Scientist: The target is the bacterial ferric uptake regulation protein: MHQEKEQLSHPEIEKRLIDAGVQPTAQRIAICRYILCEADHPTADEIKKWADRYFPKMSLATVYNTLKTLVDAGIIQEFKFPHSDSAVYDCNTDVHYHFLDEKTGQLHDVEPESVNLSVKLREEFKINGVQVLLRGTKK

The starting antibody Fv, numbered sequentially along each chain, is: VH: QITLKESGPTLVKPTQTLTLTCTFSGFSDDLNGISGSWIRQPPGKALEWLALIGQRNSKNNNPSLKSRLTVTKDTSKNQVVLTMTNMDPVDTATYYCARRFGFYYSEYWGQGTLVTVSS VL: DIQMTQSPSSLSTSVGDRVTITCRASQGISSVLAWYQQKPGKAPKLLIYEISKLQSGVASRFSGSGSGTDFTFTISSLQPEDVATYFCQQGYSNVWTFGQGTKLEIK

Co-folded model of the target and the binder:
């Protein structure tokens, strides 16, 4: 069962962009709202396909530049997984892990508390992040 | 050809619950998915937006009617369903479903169904 | 709620005339403004979005302009098939609101 996403108004999206130091252009607002309110772990190609109806002259390069701006501003996260050549974008910026349903290709968020991970490294390594991808089928 | 079709009762008694179904046809399976709005138009009056439901079941209801409205969808049937409780003669209107264009507008409207609320 | 006020409420003019309809929002709505056409007995049709962008398949005689709270819809040369009621709509807030409509007729 999908969790409900809250519908954010145009001024609420504008405020998020402005608060993060991002100029709120029509294209940025639209892509940001799509990722925050409608999409589920979209790729840049999926975002471009969605946008084609409303911004037919927007290039894929413009989509990538917008996504980079939103990631750099901390509004969204980018994840790359071994099952796909394409990164996915995630509105959940809290630390979390993922489950890939290999039957459907759908990603589900997994709370870190649900995963018991033990890491033993020599002191010479500094860990800046951890990702966990579980793979299987959802019953 | 993309079409939307409203279905449900055309006559409802006061206090009854109205259930309207919007069936989406001709849409390819893509990232835009099923995302729809319900809008009504009382005879001779302005359009009134009722509710929307997004691709991932995100919802927003008109606050003046919020406690009376429920919007759900069944993606396996390409349907969006509006439920409106405690109908009153002032709710007599043509009810439209529409597919959202971007987030702020509607591009494909059903033909509408007139719902009359009377004793 | 953001109120959308159209003027005039009705208009009767001749084929070939320029038609202007105005819409005023009760507060700033940025660029989130659309115009719809509703022919008698039919559902509304989106003509213009984001103030001035024509929807695909819409004739170039239709145009929109404005900013802030004041918006204008124009038909440059009225055609017989343009007999309809026209509505503005804001989507700036999560509560969409429509103008009361302008009924356009031909003399």
């Amino acid at each position: 069962m999908h969790q409900e996403k809250e519908q954010l108004s145009h001024p609420e999206i504008e405020k998020r962009l402005i608060d993060a130091g991002v100029q709120p252009t029509a294209q940025r607002i639209a892509i940001c709202r799509y990722i925050l309110c409608e999409a589920d772990h979209p790729t840049a190609d999926e975002i471009k396909k969605w946008a084609d109806r409303y911004f037919p002259k927007m290039s894929l390069a413009t989509v990538y530049n917008t996504l980079k701006t939103l990631v750099d501003a901390g509004i969204i996260q980018e994840f790359k997984f071994p099952h796909s050549d394409s990164a996915v974008y995630d509105c959940n910026t809290d630390v979390h892990y993922h489950f890939l349903d290999e039957k459907t290709g759908q990603l589900h968020d997994v709370e870190p508390e649900s995963v018991n991970l033990s890491v033993k490294l020599r002191e010479e390594f500094k860990i800046n992040g951890v990702q966990v991808l579980l793979r299987g089928t959802k019953k | 050809q993309i079409t939307l079709k409203e279905s449900g009762p055309t006559l409802v008694k006061p206090t009854q619950t109205l259930t309207l179904t919007c069936t989406f046809s001709g849409f390819s399976d893509d990232l835009n998915g099923i995302s729809g709005s319900w809008i009504r138009q009382p005879p001779g009056k302005a359009l009134e937006w009722l509710a929307l439901i997004g691709q991932r079941n995100s919802k927003n209801n008109n606050p003046s009617l919020k406690s009376r409205l429920t919007v759900t969808k069944d993606t396996s049937k390409n349907q969006v369903v509006l439920t409106m409780t405690n109908m009153d003669p002032v709710d007599t209107a043509t009810y439209y479903c529409a597919r959202r264009f971007g987030f702020y507008y509607s591009e494909y409207w059903g033909q509408g169904t007139l719902v009359t609320v009377s004793s | 709620d953001i109120q959308m006020t159209q003027s005039p409420s009705s208009l009767s003019t001749s084929v070939g005339d320029r038609v202007t309809i105005t819409c005023r929002a009760s507060q700033g709505i940025s660029s989130v403004l659309a115009w719809y056409q509703q022919k008698p007995g039919k559902a509304p049709k989106l003509l213009i979005y984001e103030i001035s962008k024509l929807q695909s398949g819409v004739a170039s005689r239709f145009s929109g302009s404005g900013s802030g709270t004041d918006f204008t819809f124009t038909i440059s040369s009225l055609q017989p098939e343009d007999v309809a009621t026209y509505f503005c709509q804001q989507g700036y807030s999560n509560v969409w609101t429509f103008g009361q409509g302008t009924k356009l007729e031909i003399k």

Colleague: All structures and binding effects here are computed, and would need experiments to confirm them.

Scientist: What happens with G to R at heavy position 54?

Colleague: The glycine just grazes target Q7 and E38. Its replacement is predicted to be severely damaging. No reliable bound arrangement emerges, possibly because arginine cannot fit so close to the target.

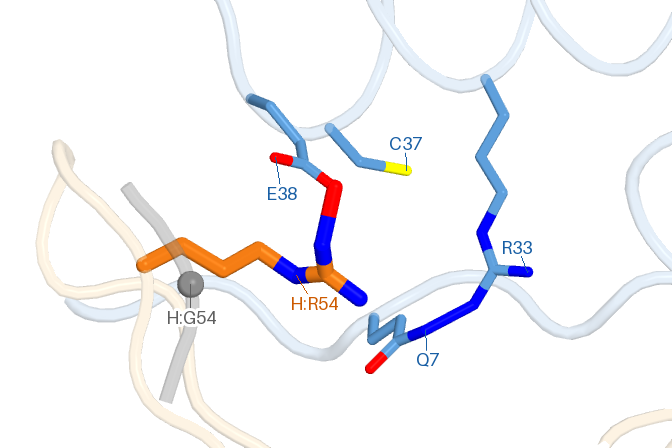
Heavy G to R at position 54 near target Q7 and E38, with the old residue gray, the new one orange and target residues blue. Throughout, dashed lines are the polar contacts of just the one model drawn; the text counts only contacts that most of the models share.

Scientist: And S to F at heavy position 58 with Y to F at heavy position 104?

Colleague: The serine contacts target K5 and hydrogen-bonds to Q7, while the tyrosine lies against target H10 and R33. This pair is predicted to be very damaging, leaving no trustworthy model of the complex. Both replacements remove a hydroxyl, which may matter on this polar surface, but neither can be blamed alone.

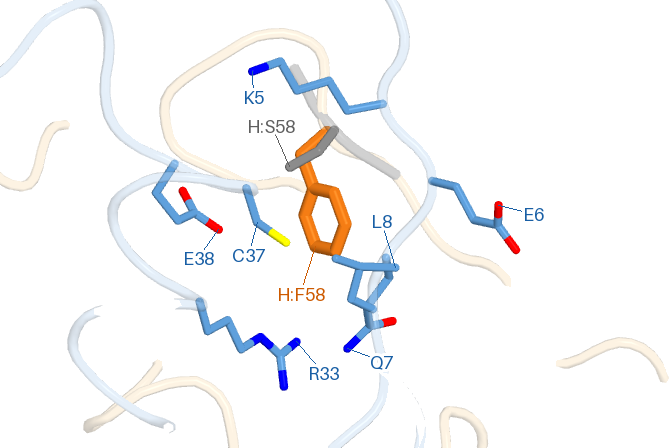
Heavy S to F at position 58, with target K5, Q7 and E38.

Scientist: What about L to V at heavy position 31 with N to T at heavy position 32?

Colleague: The leucine touches target E46, and the asparagine has no steady partner. The mutant is predicted to be tolerated, without gain, so the start remains the current lead. Valine meets target K49 instead and threonine stays free, suggesting that neither adds much.

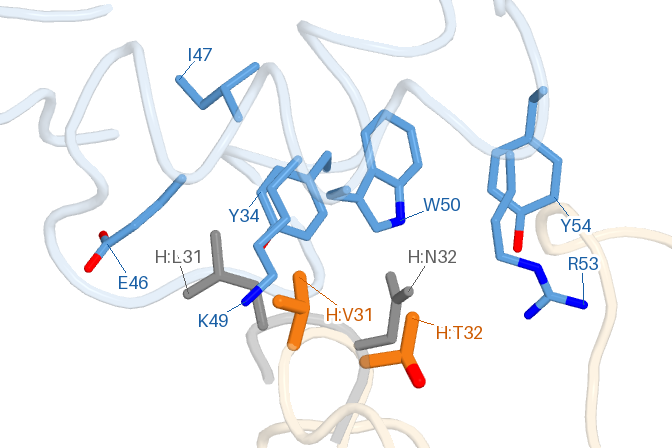
Heavy L to V at position 31 and N to T at position 32, with target E46, K49 and R53.

Scientist: Suppose N to D at heavy position 32 comes with S to W at heavy position 58?

Colleague: Again, the asparagine is unpartnered and the serine meets target K5 and Q7. The combination is predicted to be advantageous and becomes the current lead. Aspartate forms a salt bridge with target R53, while tryptophan gives up the serine's hydrogen bond but spreads over target K5, E6, Q7 and C37. Charge pairing, broader packing or both could account for the gain.

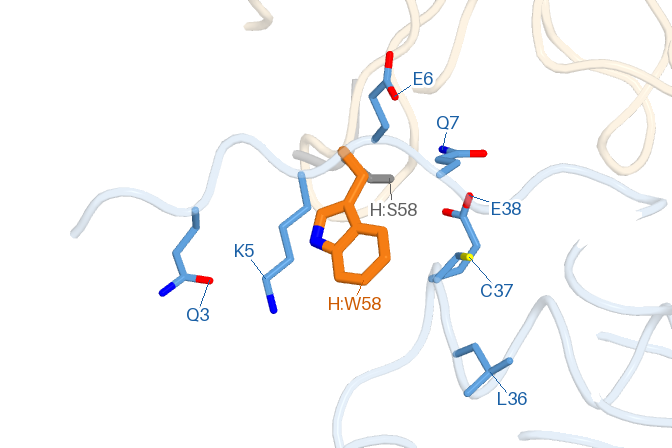
Heavy S to W at position 58, with target K5, E6, Q7 and C37.

Scientist: How does Y to W at light position 92 fare?

Colleague: The tyrosine rests on target H10 and P11, with a backbone hydrogen bond to H10. Tryptophan is predicted to be damaging and is dropped. It keeps those contacts, so nothing local explains the result. Farther away, heavy L31 loses target K49 and heavy D32 loses target R53, perhaps because the larger ring shifts the docking.

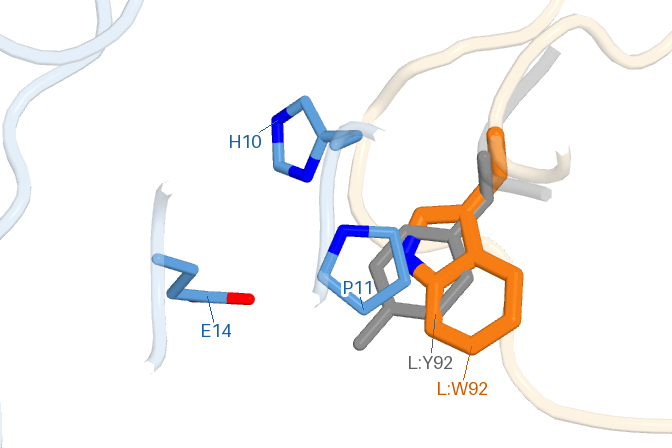
Light Y to W at position 92, with target H10, P11 and E14.

Scientist: And K to L at light position 53?

Colleague: The lysine makes no lasting target contact. Leucine is predicted to be advantageous, so it joins the current lead. It only brushes target Y54, though a nonpolar side chain may suit that aromatic neighbor. The benefit could also be indirect: heavy W58 and Y104 gain hydrogen bonds to target E38 and R33 respectively, while some other contacts disappear.

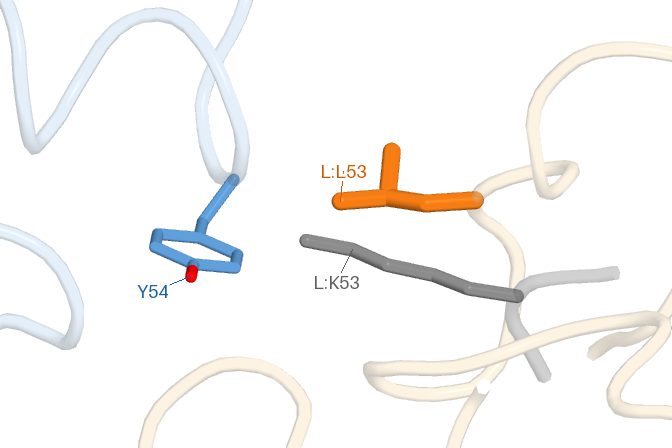
Light K to L at position 53, with target Y54.

Scientist: What does Y to D at heavy position 104 do?

Colleague: In the current lead, the tyrosine lies against target H10 and R33 and hydrogen-bonds to the latter. The replacement is predicted to be advantageous and is carried forward. Aspartate makes a salt bridge with target R33, and heavy Q55 regains a backbone hydrogen bond to target E38. A negative charge probably complements the arginine better than a ring does.

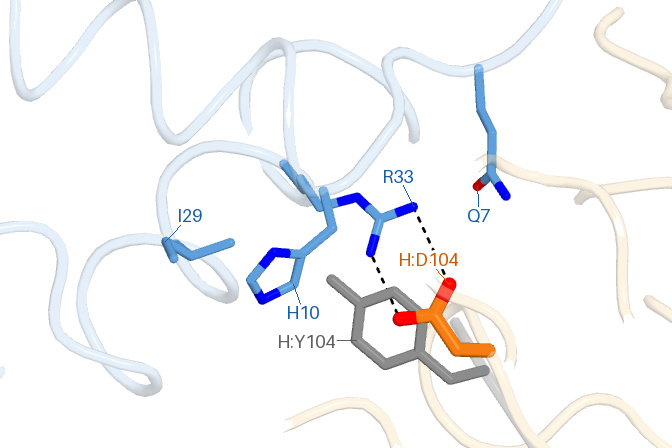
Heavy Y to D at position 104, with target H10 and R33.

Scientist: What about D to N at heavy position 30?

Colleague: This aspartate has no stable partner on the target. Removing its charge is predicted to be neutral, and the current lead stands. Asparagine finds no partner either, which probably explains the indifference.

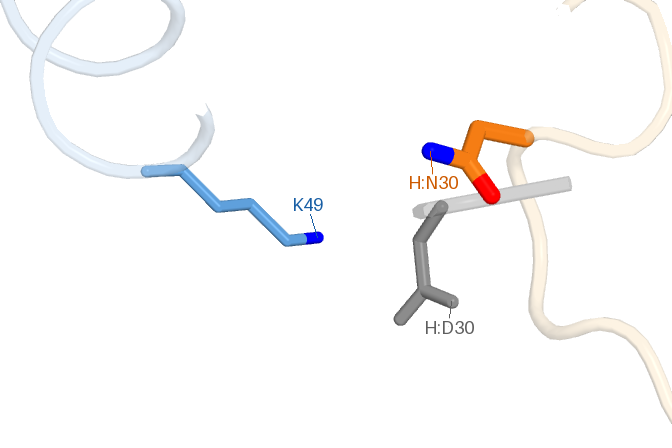
Heavy D to N at position 30, with target K49.

Scientist: And V to Q at light position 32?

Colleague: Valine sits against target H10. Glutamine is predicted to be tolerated, but is not adopted. It preserves that contact, which may be all this position needs, and new hydrogen bonds elsewhere to target Q7 and R33 bring no clear benefit.

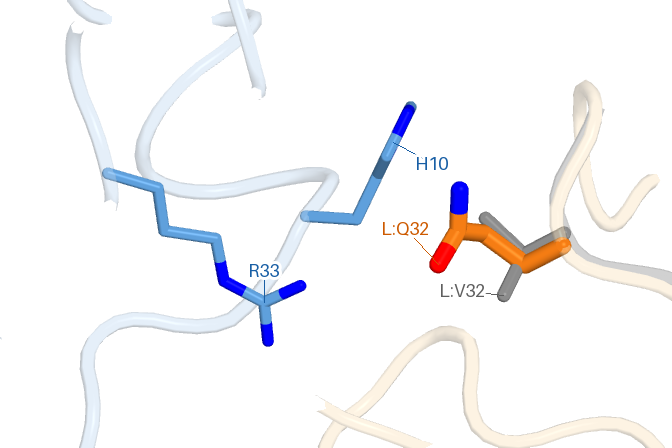
Light V to Q at position 32, with target H10 and R33.

Scientist: How about D to E at heavy position 30?

Colleague: The aspartate is still unengaged. Lengthening it is predicted to make little difference, so it stays. Glutamate also lacks a steady contact, suggesting this position lies outside the working interface.

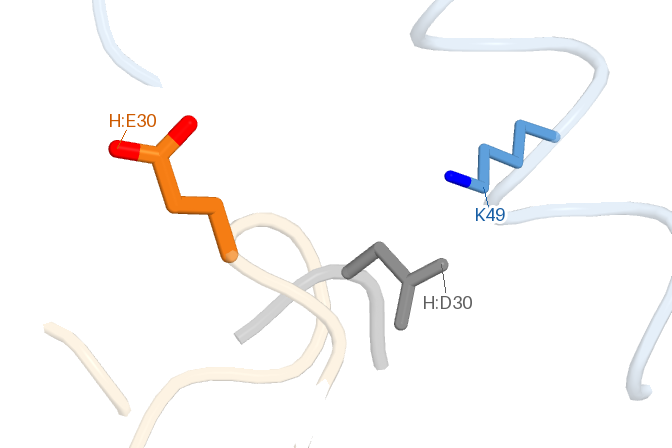
Heavy D to E at position 30, with target K49.

Scientist: What follows from E to D at heavy position 107?

Colleague: The glutamate forms a salt bridge with target R53. The mutant is predicted to be tolerated, without displacing the current lead. The shorter aspartate loses the bridge, so that pairing appears dispensable, perhaps because heavy D32 also reaches the same arginine.

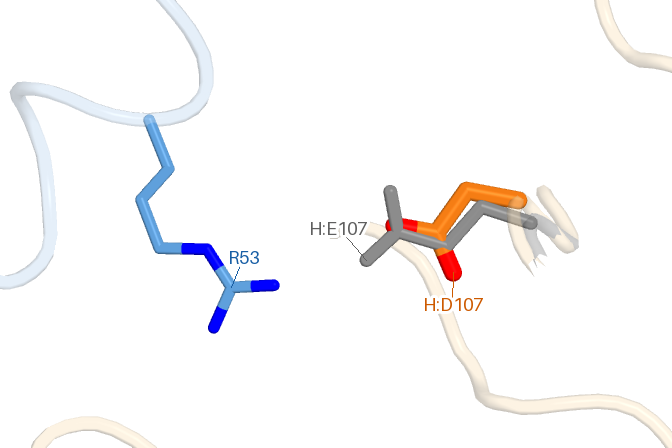
Heavy E to D at position 107, with target R53.

Scientist: And W to S at heavy position 58 together with E to D at heavy position 107?

Colleague: The tryptophan covers target K5, E6, Q7 and E38, hydrogen-bonding to E38 and the C37 backbone, and the glutamate pairs with target R53. Together the replacements are predicted to be neutral, and neither is kept. Serine touches only target Q7, and the bridge is gone. New hydrogen bonds from heavy N60 and R100 to target Q7 may compensate.

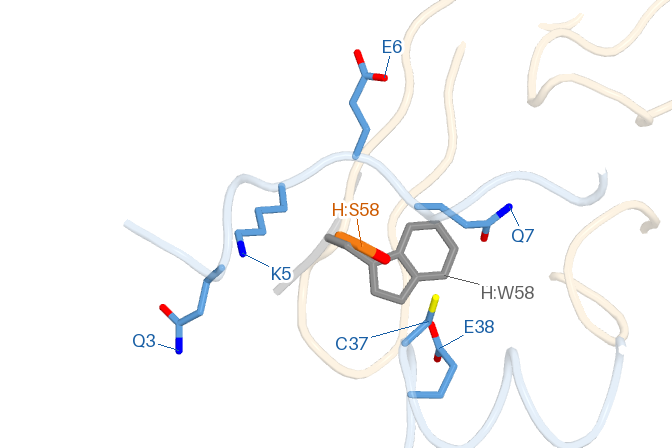
Heavy W to S at position 58, with target K5, Q7, C37 and E38.

Scientist: What about S to Y at light position 93?

Colleague: The serine skims target S9 and P11. Tyrosine is predicted to be tolerated, leaving the current lead unchanged. Its ring settles against target P11, a contact that may be too peripheral to matter.

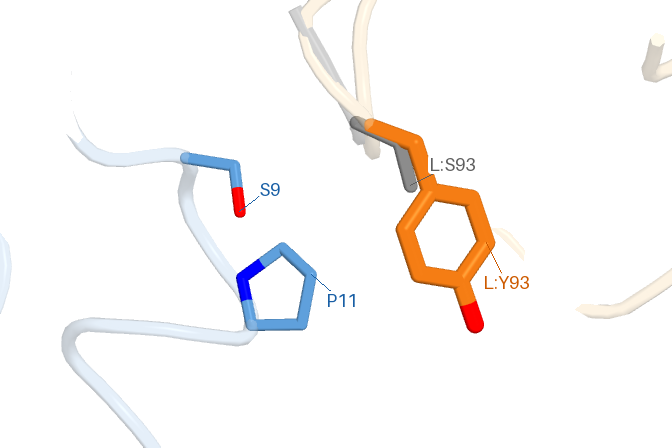
Light S to Y at position 93, with target S9 and P11.

Scientist: How does D to N at heavy position 32 compare?

Colleague: The aspartate pairs with target R53. Restoring asparagine is predicted to be neutral, so aspartate remains. The salt bridge disappears, while heavy N60 and R100 gain hydrogen bonds to target Q7. Thus neither heavy D32 nor W58 seems essential in this background, although they helped when introduced together.

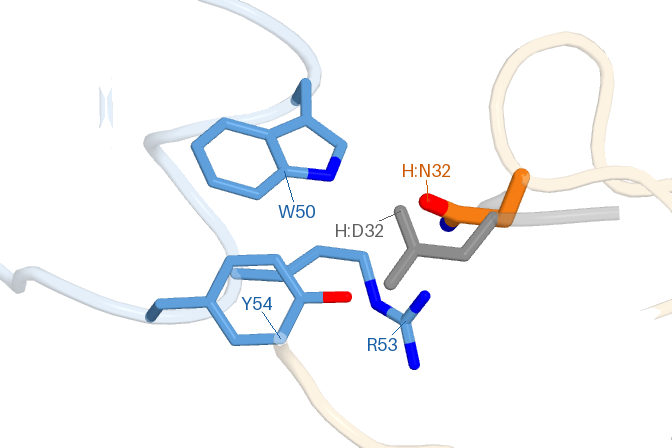
Heavy D to N at position 32, with target W50, R53 and Y54.

Scientist: And F to R at heavy position 103?

Colleague: The phenylalanine nestles among target Q7, R33, Y34, E38 and W50. This mutant is predicted to be strongly damaging and is discarded. Arginine makes only glancing contact with target A30, R33 and F55. It probably sacrifices the aromatic packing while bringing a positive charge near target R33.

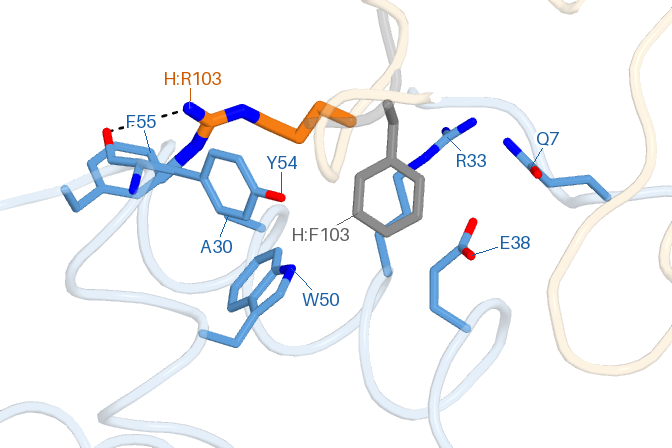
Heavy F to R at position 103, with target A30, R33, W50 and F55.

Scientist: Which design comes out best overall?

Colleague: The one carrying heavy D32, W58 and D104 with light L53. It is predicted to be highly advantageous over the start, with moderate confidence in the modelled interface. Its sequence is: VH: QITLKESGPTLVKPTQTLTLTCTFSGFSDDLDGISGSWIRQPPGKALEWLALIGQRNWKNNNPSLKSRLTVTKDTSKNQVVLTMTNMDPVDTATYYCARRFGFDYSEYWGQGTLVTVSS VL: DIQMTQSPSSLSTSVGDRVTITCRASQGISSVLAWYQQKPGKAPKLLIYEISLLQSGVASRFSGSGSGTDFTFTISSLQPEDVATYFCQQGYSNVWTFGQGTKLEIK

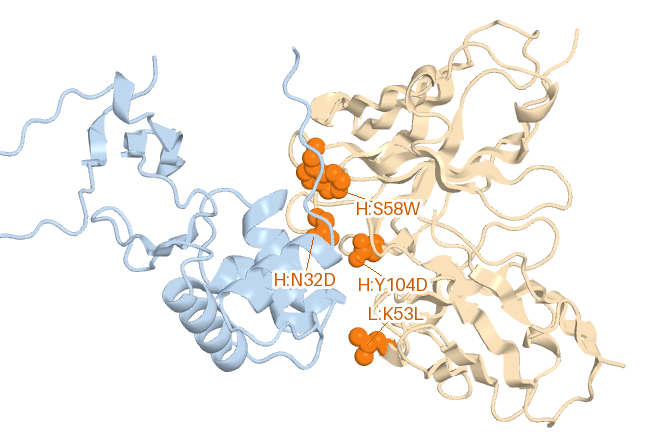
The final complex, with the target pale blue, the binder pale orange and side chains that differ from the start as orange spheres.

Scientist: So what does this target want from a binder?

Colleague: The predictions favor an aromatic ring at heavy 103 against target Y34 and W50, an acid at heavy 104 facing target R33, and leucine over lysine at light 53, which contacts target F55 in the final model. They prefer tyrosine to tryptophan at light 92, beside target H10 and P11. An acid at heavy 32 and tryptophan at heavy 58 help as a pair, though each appears replaceable, and heavy 30 and 107 and light 32 and 93 allow some variation. They disfavor arginine in place of heavy G54 or F103, and phenylalanine at heavy 58 and 104 together.